# Mutations at the interface of a minibinder with a PadR-like regulator

The starting design was a helical, 79-residue minibinder set against a transcriptional regulator of the PadR-like family.

Target sequence: MWFQSGRRRDLCAVLYDAGELRGQKLKTRLERYYDLRIDPQSFYGTLDALVESGHLERRTEGIYDVYALTDAGAGRVESYYEWLAARVENGERRTADADEVGDAAGAADAGGPVVD

Starting binder sequence: NPLEEELNPEVVSYVIVRAAKRLAKKRGISINDEKALKKLIKKALKKYYKEHGADGSGVLDQLTEKVYKRLIEKLKREQ

Backbone model:
């Protein structure tokens, strides 16, 4: 099961988008994304590990722990996005589809504006 | 009102265990002072349910005991 590594990436991506979240809110958002329940002990252990590794920061707000990305964590999200985007944009699936669409949509796309 | 999962007793217990540990350390409450620790836990539970718009009165005593057990286990591992 991938979840140890992929869950960390998804958790960081959620925080990249939200800025900061209480731990239980973050858990609920991931559960909705995955359509499954996450064991609380495993989840909070993952948060602790990411704080200790310098990817998240934690502050207290009353009885709650609130989490946000550090610069290092944000950088990991941005690097992952760039890596993933390159796979999608330059991969066999996308280039094959683009060639097919290009052939059908506009043979004159080499230098002129597209008129559709 | 918040999502039903945020009121899941397991989720509540993990939130409150962490808060209670932090507050007990800040206030210098001994691991051996069961009464003081349970009082702290119960107060934190009441705050959690209030902030989530829920009446937790029917489960406070039971959850206090559950959280206390987990808090003690956590503190003992750190000694």
């Amino acid at each position: 099961m991938w979840f140890q590594s992929g869950r960390r990436r998804d958790l960081c991506a959620v925080l990249y988008d939200a800025g900061e979240l209480r731990g239980q809110k973050l858990k609920t958002r991931l559960e909705r994304y995955y359509d499954l329940r996450i064991d609380p002990q495993s989840f909070y252990g993952t948060l602790d590990a990411l704080v200790e590794s310098g990817h998240l920061e934690r502050r207290t707000e009353g009885i709650y722990d609130v989490y946000a990305l550090t610069d290092a964590g944000a950088g990991r999200v941005e690097s992952y996005y760039e890596w993933l985007a390159a796979r999608v944009e330059n991969g066999e699936r996308r280039t094959a589809d683009a060639d097919e669409v290009g052939d059908a949509a506009g043979a004159a796309d080499a230098g002129g504006p597209v008129v559709d | 009102n918040p999502l039903e999962e945020e009121l899941n007793p397991e989720v509540v217990s993990y939130v409150i265990v962490r808060a209670a540990k932090r507050l007990a350390k800040k206030r210098g409450i001994s691991i051996n002072d069961e009464k003081a620790l349970k009082k702290l836990i119960k107060k934190a539970l009441k705050k959690y349910y209030k902030e989530h718009g829920a009446d937790g009165s029917g489960v406070l005593d039971q959850l206090t005991e559950k959280v206390y057990k987990r808090l003690i286990e956590k503190l003992k591992r750190e000694q």

All structures and outcomes described here were computed, and none was measured experimentally.

On binder helix 1, Glu5 formed salt bridges with target Lys27 and Arg37 and lay near target Glu31, while Glu6 paired with target Lys25. On helix 2, Tyr14 rested against target Pro40, Gln41 and Tyr44, Arg18 paired with target Asp48 and Asp65, and Arg22 also reached target Asp65. Binder Ala19 and the helix 3 residues Lys47, Tyr48, Glu51 and His52 gathered around target Ile63 and Tyr64, where a loop runs into a strand.

## 1. E6T and H52V

The first candidate combined E6T with H52V, and its predicted affinity was lower than that of the starting design. Binder Glu6 had lain against target Gln24 and Lys25, and binder His52 against target Tyr64. The candidate could not be placed reliably. Losing the Lys25 salt bridge may have mattered, but the two mutations were not separated.

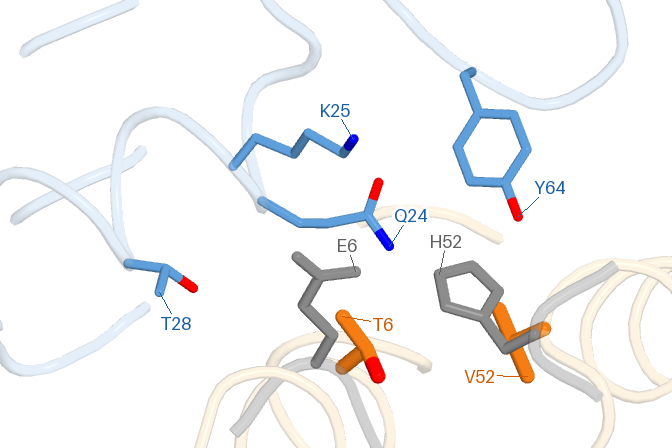
E6T and H52V near target Gln24, Lys25, Thr28 and Tyr64, with old side chains gray, new ones orange and target residues blue. Here and below, any dashes link polar atoms that lie close in one sampled model; the text goes by what most predictions agree on, which may be fewer bonds.

## 2. E6W

E6W alone caused a large predicted loss. Tryptophan's contacts were uncertain, but its bulky, neutral ring cannot reproduce the salt bridge to target Lys25, which suggests that this polar site prefers an acid.

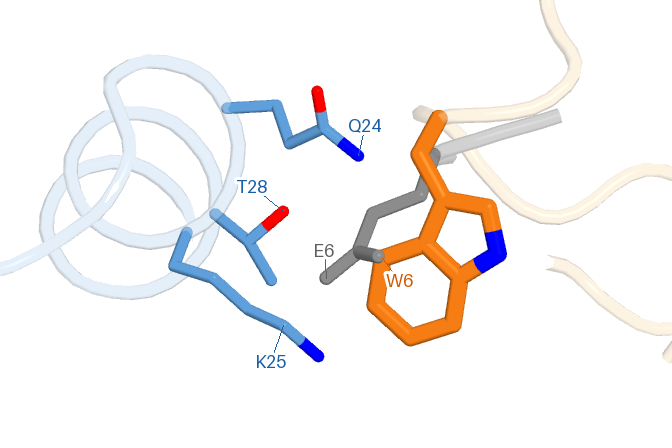
E6W beside target Gln24, Lys25 and Thr28.

## 3. E10Y and A19N

With E10Y and A19N, both on helix 2, predicted binding was much weaker. Binder Glu10 had only grazed target Pro40, whereas binder Ala19 had sat against target Ile63. A polar amide might suit that hydrophobic neighbor poorly, although no dependable complex emerged and either mutation could have been responsible.

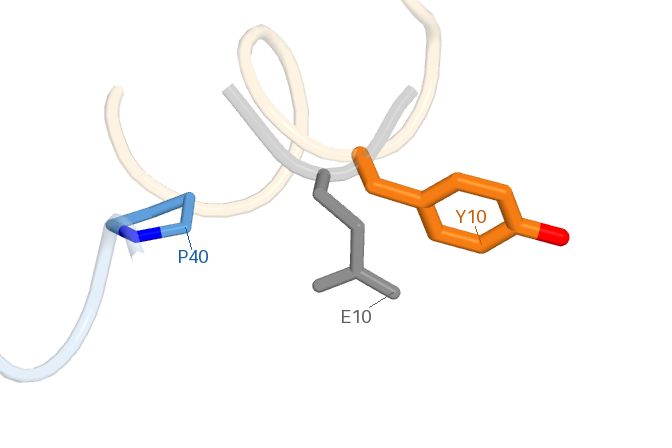
E10Y near target Pro40, with the candidate overlaid on the earlier design's pose.

## 4. A19V

A19V sharply decreased predicted affinity. Valine is hydrophobic, like the alanine that touched target Ile63, but it branches next to the backbone. The likely inference is a lack of room, though the candidate's position was too uncertain to show a clash.

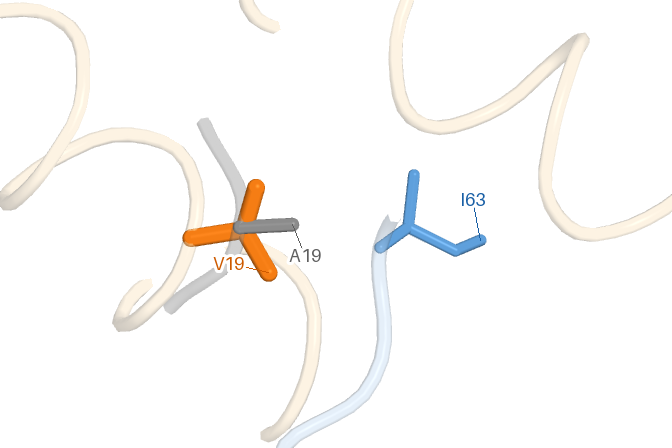
A19V beside target Ile63.

## 5. A44R and Y48F

Pairing A44R with Y48F on helix 3 gave much lower predicted affinity. Binder Ala44 had brushed target Ile63, and binder Tyr48 had covered target Ile63 and Tyr64. Without a reliable arrangement, the effect of adding a long, charged side chain could not be distinguished from that of removing a hydroxyl.

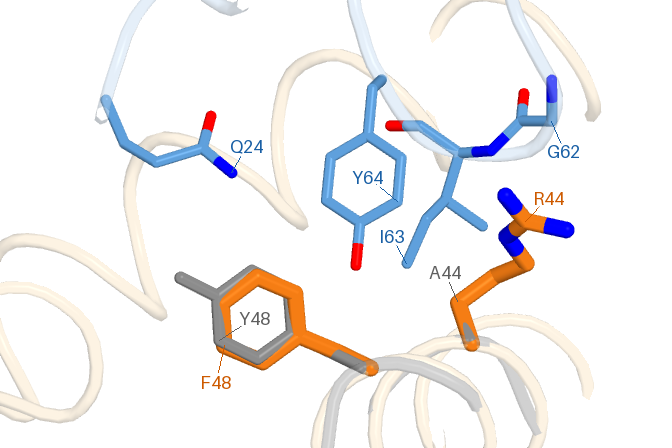
A44R and Y48F overlaid on the earlier design's pose, with target Gln24, Gly62, Ile63 and Tyr64.

## 6. E6S and E10L

The candidate carrying E6S and E10L showed a large predicted loss. It gave up the acid that paired with target Lys25 and put a hydrophobic side chain at the position bordering target Pro40. The new contacts were unresolved. The result fitted a preference for glutamate at binder position 6 without isolating it.

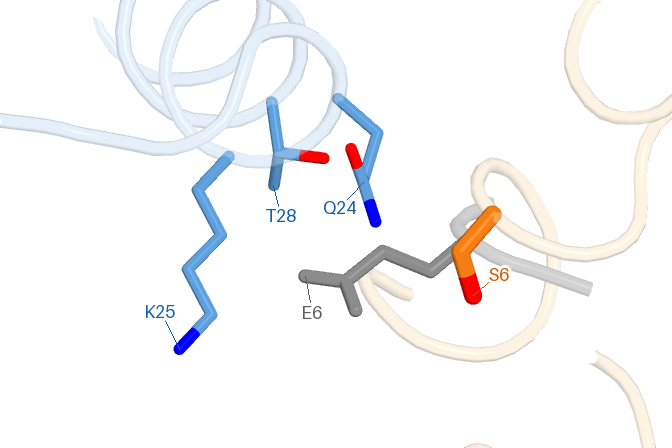
E6S with target Gln24, Lys25 and Thr28.

## 7. Y14S

After Y14S, predicted binding was weaker. The binder's tyrosine had spanned Pro40, Gln41 and Tyr44 on a target helix. Serine is probably too small to cover that surface, although its placement remained in doubt.

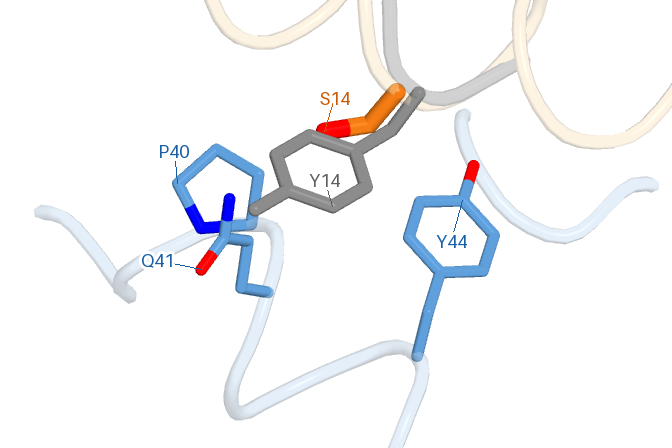
Y14S facing target Pro40, Gln41 and Tyr44.

## 8. E6M and R22M

E6M and R22M together decreased predicted affinity steeply. Binder Arg22 had lain along target Thr60, hydrogen-bonded to the backbone of target Gly62 and paired with target Asp65. Methionine offers length without charge, so it could replace neither that salt bridge nor the one from binder Glu6 to target Lys25. No trustworthy complex was obtained, and the starting design remained the running best.

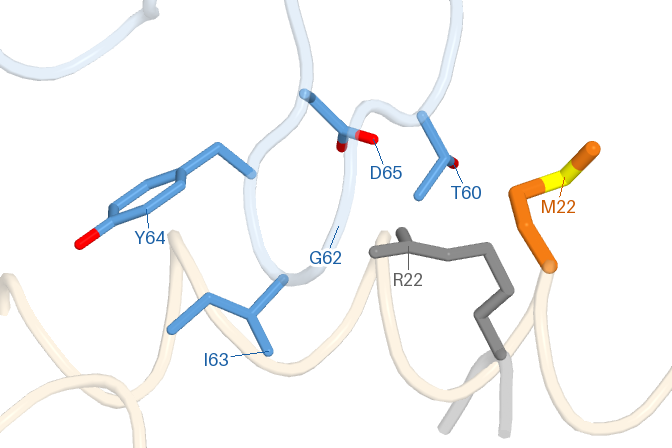
R22M beside target Thr60 and Gly62 through Asp65.

## 9. E5S

E5S produced a large predicted gain and was carried forward. Binder Glu5 had bridged to target Lys27 and Arg37, but it had also held a negative charge close to target Glu31. Serine hydrogen-bonded to Glu31 instead. Elsewhere, binder Glu10 settled against target Pro40 and binder Val11 against target Lys27, while binder Arg18 lost its salt bridge to target Asp48. Relief of repulsion and closer packing plausibly outweighed the lost ion pairs.

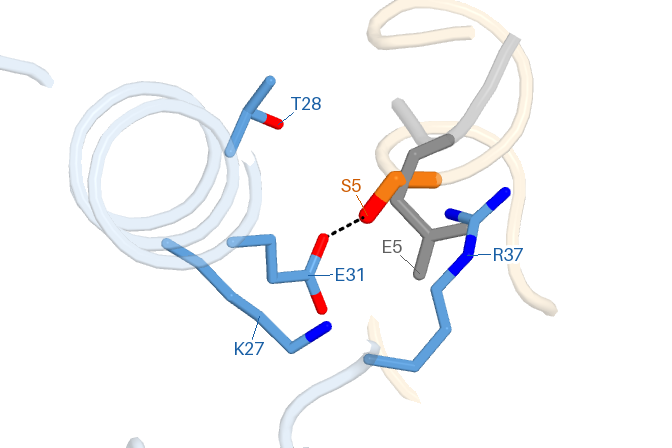
E5S among target Lys27, Thr28, Glu31 and Arg37.

## 10. A44N

A44N left predicted affinity essentially unchanged from the new running best and was not kept. Asparagine made fuller contact with target Ile63 than alanine had, but a polar amide may gain little from touching a hydrocarbon side chain.

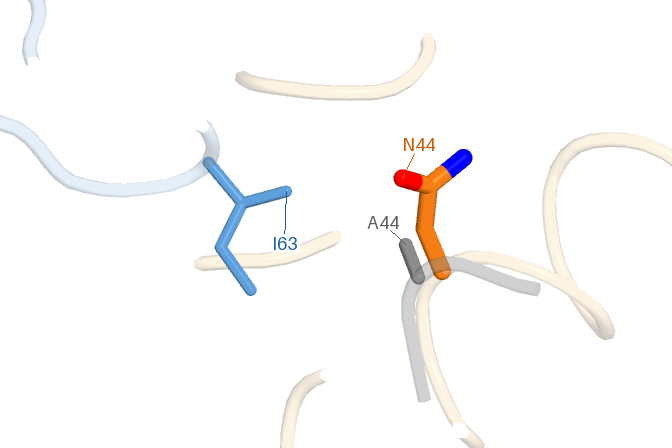
A44N next to target Ile63.

## 11. N8F

With N8F, in a binder loop, predicted affinity decreased. Asn8 had skimmed target Pro40, whereas phenylalanine leaned on target Arg37. Binder Ser5 gained a hydrogen bond to target Thr28 and binder Arg18 regained target Asp48, but binder Val11 came away from target Pro40. That hydrophobic contact may have been worth more than the additions.

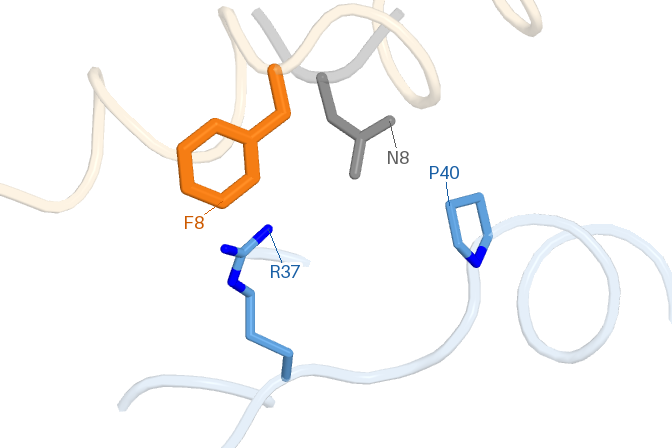
N8F with target Arg37 and Pro40.

## 12. L23F and H52Y

For L23F with H52Y, predicted affinity was higher, and this candidate became the running best. Binder Leu23 had made no lasting target contact, but phenylalanine reached target Ile63, adding hydrophobic cover to the loop. Binder position 52 exchanged its contact with target Tyr64 for a hydrogen bond to target Gln24. Binder Glu51 also gained a salt bridge to the target's Arg22. Either mutation, or both, could have supplied the benefit.

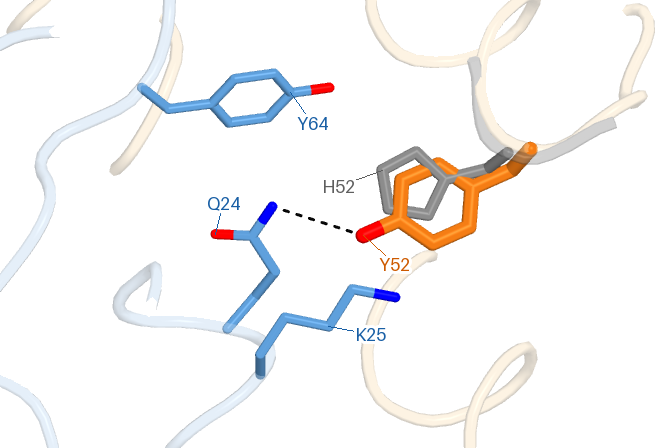
H52Y near target Gln24, Lys25 and Tyr64.

## 13. R22M

R22M, this time alone, weakened predicted binding. Methionine kept the contact with target Thr60 but lost the hydrogen bond to the target Gly62 backbone and the salt bridge to target Asp65. Arginine's charged tip therefore appeared to contribute something that packing alone could not replace.

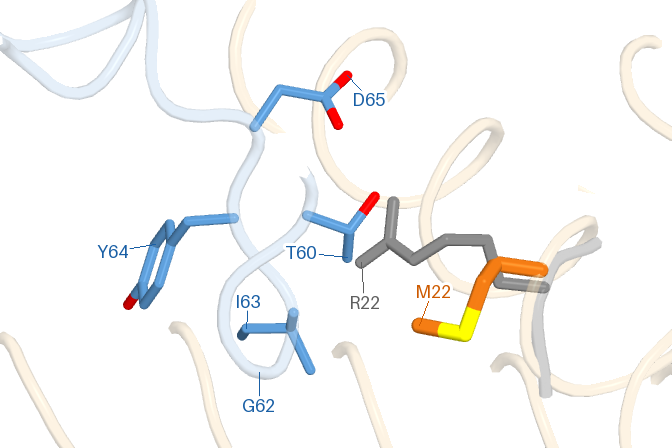
R22M with target Thr60, Gly62, Ile63, Tyr64 and Asp65.

## 14. K21F and K76R

K21F and K76R made no appreciable difference to predicted affinity, and the running best stood. Neither binder position, on helices 2 and 4 respectively, engaged the target consistently before or after mutation, in keeping with the neutral result.

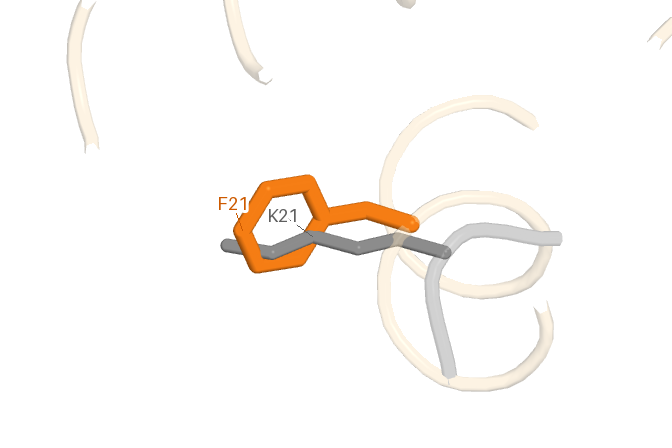
K21F, with no target residue near enough to be drawn.

## 15. E4K and A19I

Combining E4K with A19I led to a large predicted loss. Binder Glu4 had formed a salt bridge with target Arg37, which lysine would be expected to repel. Isoleucine, like valine and asparagine before it, enlarged the binder side chain facing target Ile63. Both explanations were plausible, and the complex was too poorly defined to choose between them.

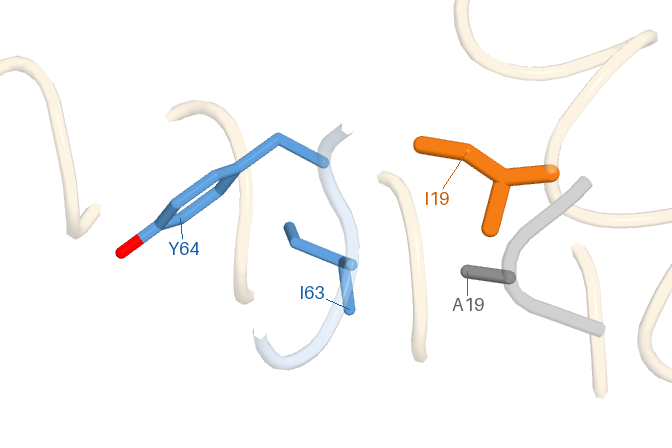
A19I beside target Ile63 and Tyr64.

## 16. Y14K

Y14K made predicted binding far weaker. In the running best, binder Tyr14 lay against target Tyr44 and hydrogen-bonded to target Asp48. Lysine might in principle pair with that acid, but no reliable placement supported this. Together with Y14S, the result suggested a need for the broad aromatic side chain.

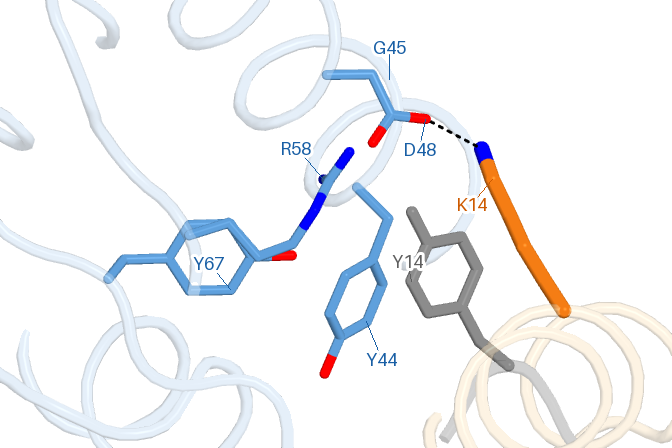
Y14K among target Tyr44, Gly45, Asp48, Arg58 and Tyr67.

## 17. R18P and K21F

With R18P and K21F, predicted affinity increased, and both mutations entered the running best. Binder Arg18 had paired with target Asp65 while pressing against the similarly charged target Arg58. Proline made only marginal contact with Asp65, and binder Phe21 again had no steady partner.

Because K21F had appeared in a neutral candidate, R18P seemed the likelier contributor, although it was never tested alone. Removing repulsion from target Arg58 may have outweighed both the lost salt bridge and proline's usual cost to a helix.

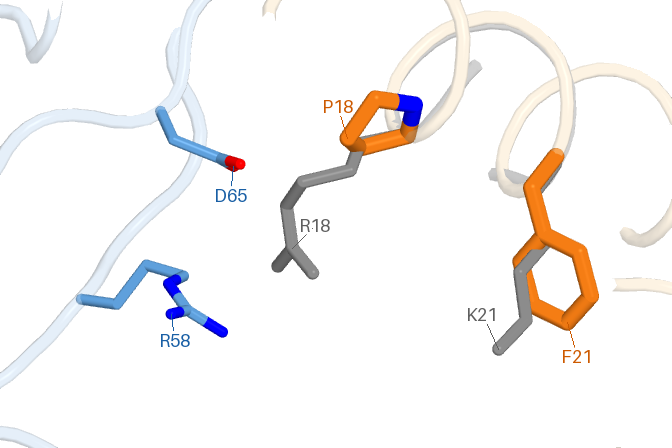
R18P and K21F with target Arg58 and Asp65.

## 18. R22A and F23Q

R22A with F23Q gave far lower predicted affinity and was not retained. Alanine lost binder Arg22's hold on target Thr60, Gly62 and Asp65, and glutamine lost binder Phe23's contact with target Ile63. Neither replacement found a stable partner, so both probably contributed, in unknown proportions.

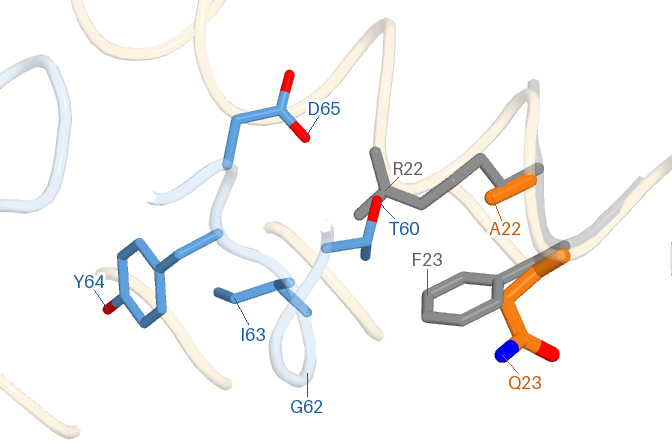
R22A and F23Q beside target Thr60 and Gly62 through Asp65.

## The final design

Candidate 17 was the best overall. It carried E5S, R18P, K21F, L23F and H52Y, its predicted affinity was much higher than that of the starting design, and its interface was modelled with confidence.

Final binder sequence: NPLESELNPEVVSYVIVPAAFRFAKKRGISINDEKALKKLIKKALKKYYKEYGADGSGVLDQLTEKVYKRLIEKLKREQ

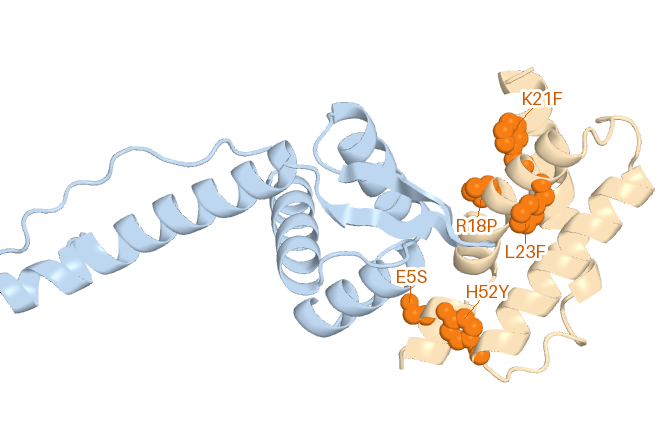
The whole final complex, with the target pale blue, the binder pale orange and side chains that differ from the start as orange spheres.

## What the predictions favored

Around target Ile63 and Tyr64, the predictions favored close hydrophobic cover, supplied by binder Val15, Ala19, Phe23 and Tyr48 and flanked by Lys47 and Glu51. Position 19 appeared to need a small side chain, since every candidate that enlarged it showed a large predicted loss. Arginine was preferred at binder position 22, where it reached both target Asp65 and the target Gly62 backbone.

Along the target helices, the favored binder kept an aromatic Tyr14 against target Pro40, Gln41 and Tyr44, with binder Val11 against target Lys27 and Pro40. It also kept glutamate at position 6 for target Lys25 and, on less direct evidence, at position 4 for target Arg37.

The predictions argued against stripping away these anchors, and also against salt bridges that bring like charges together. A small, neutral hydrogen-bond donor was preferred to an acid at binder position 5, beside target Glu31. More tentatively, the predictions favored leaving binder position 18 uncharged beside target Arg58.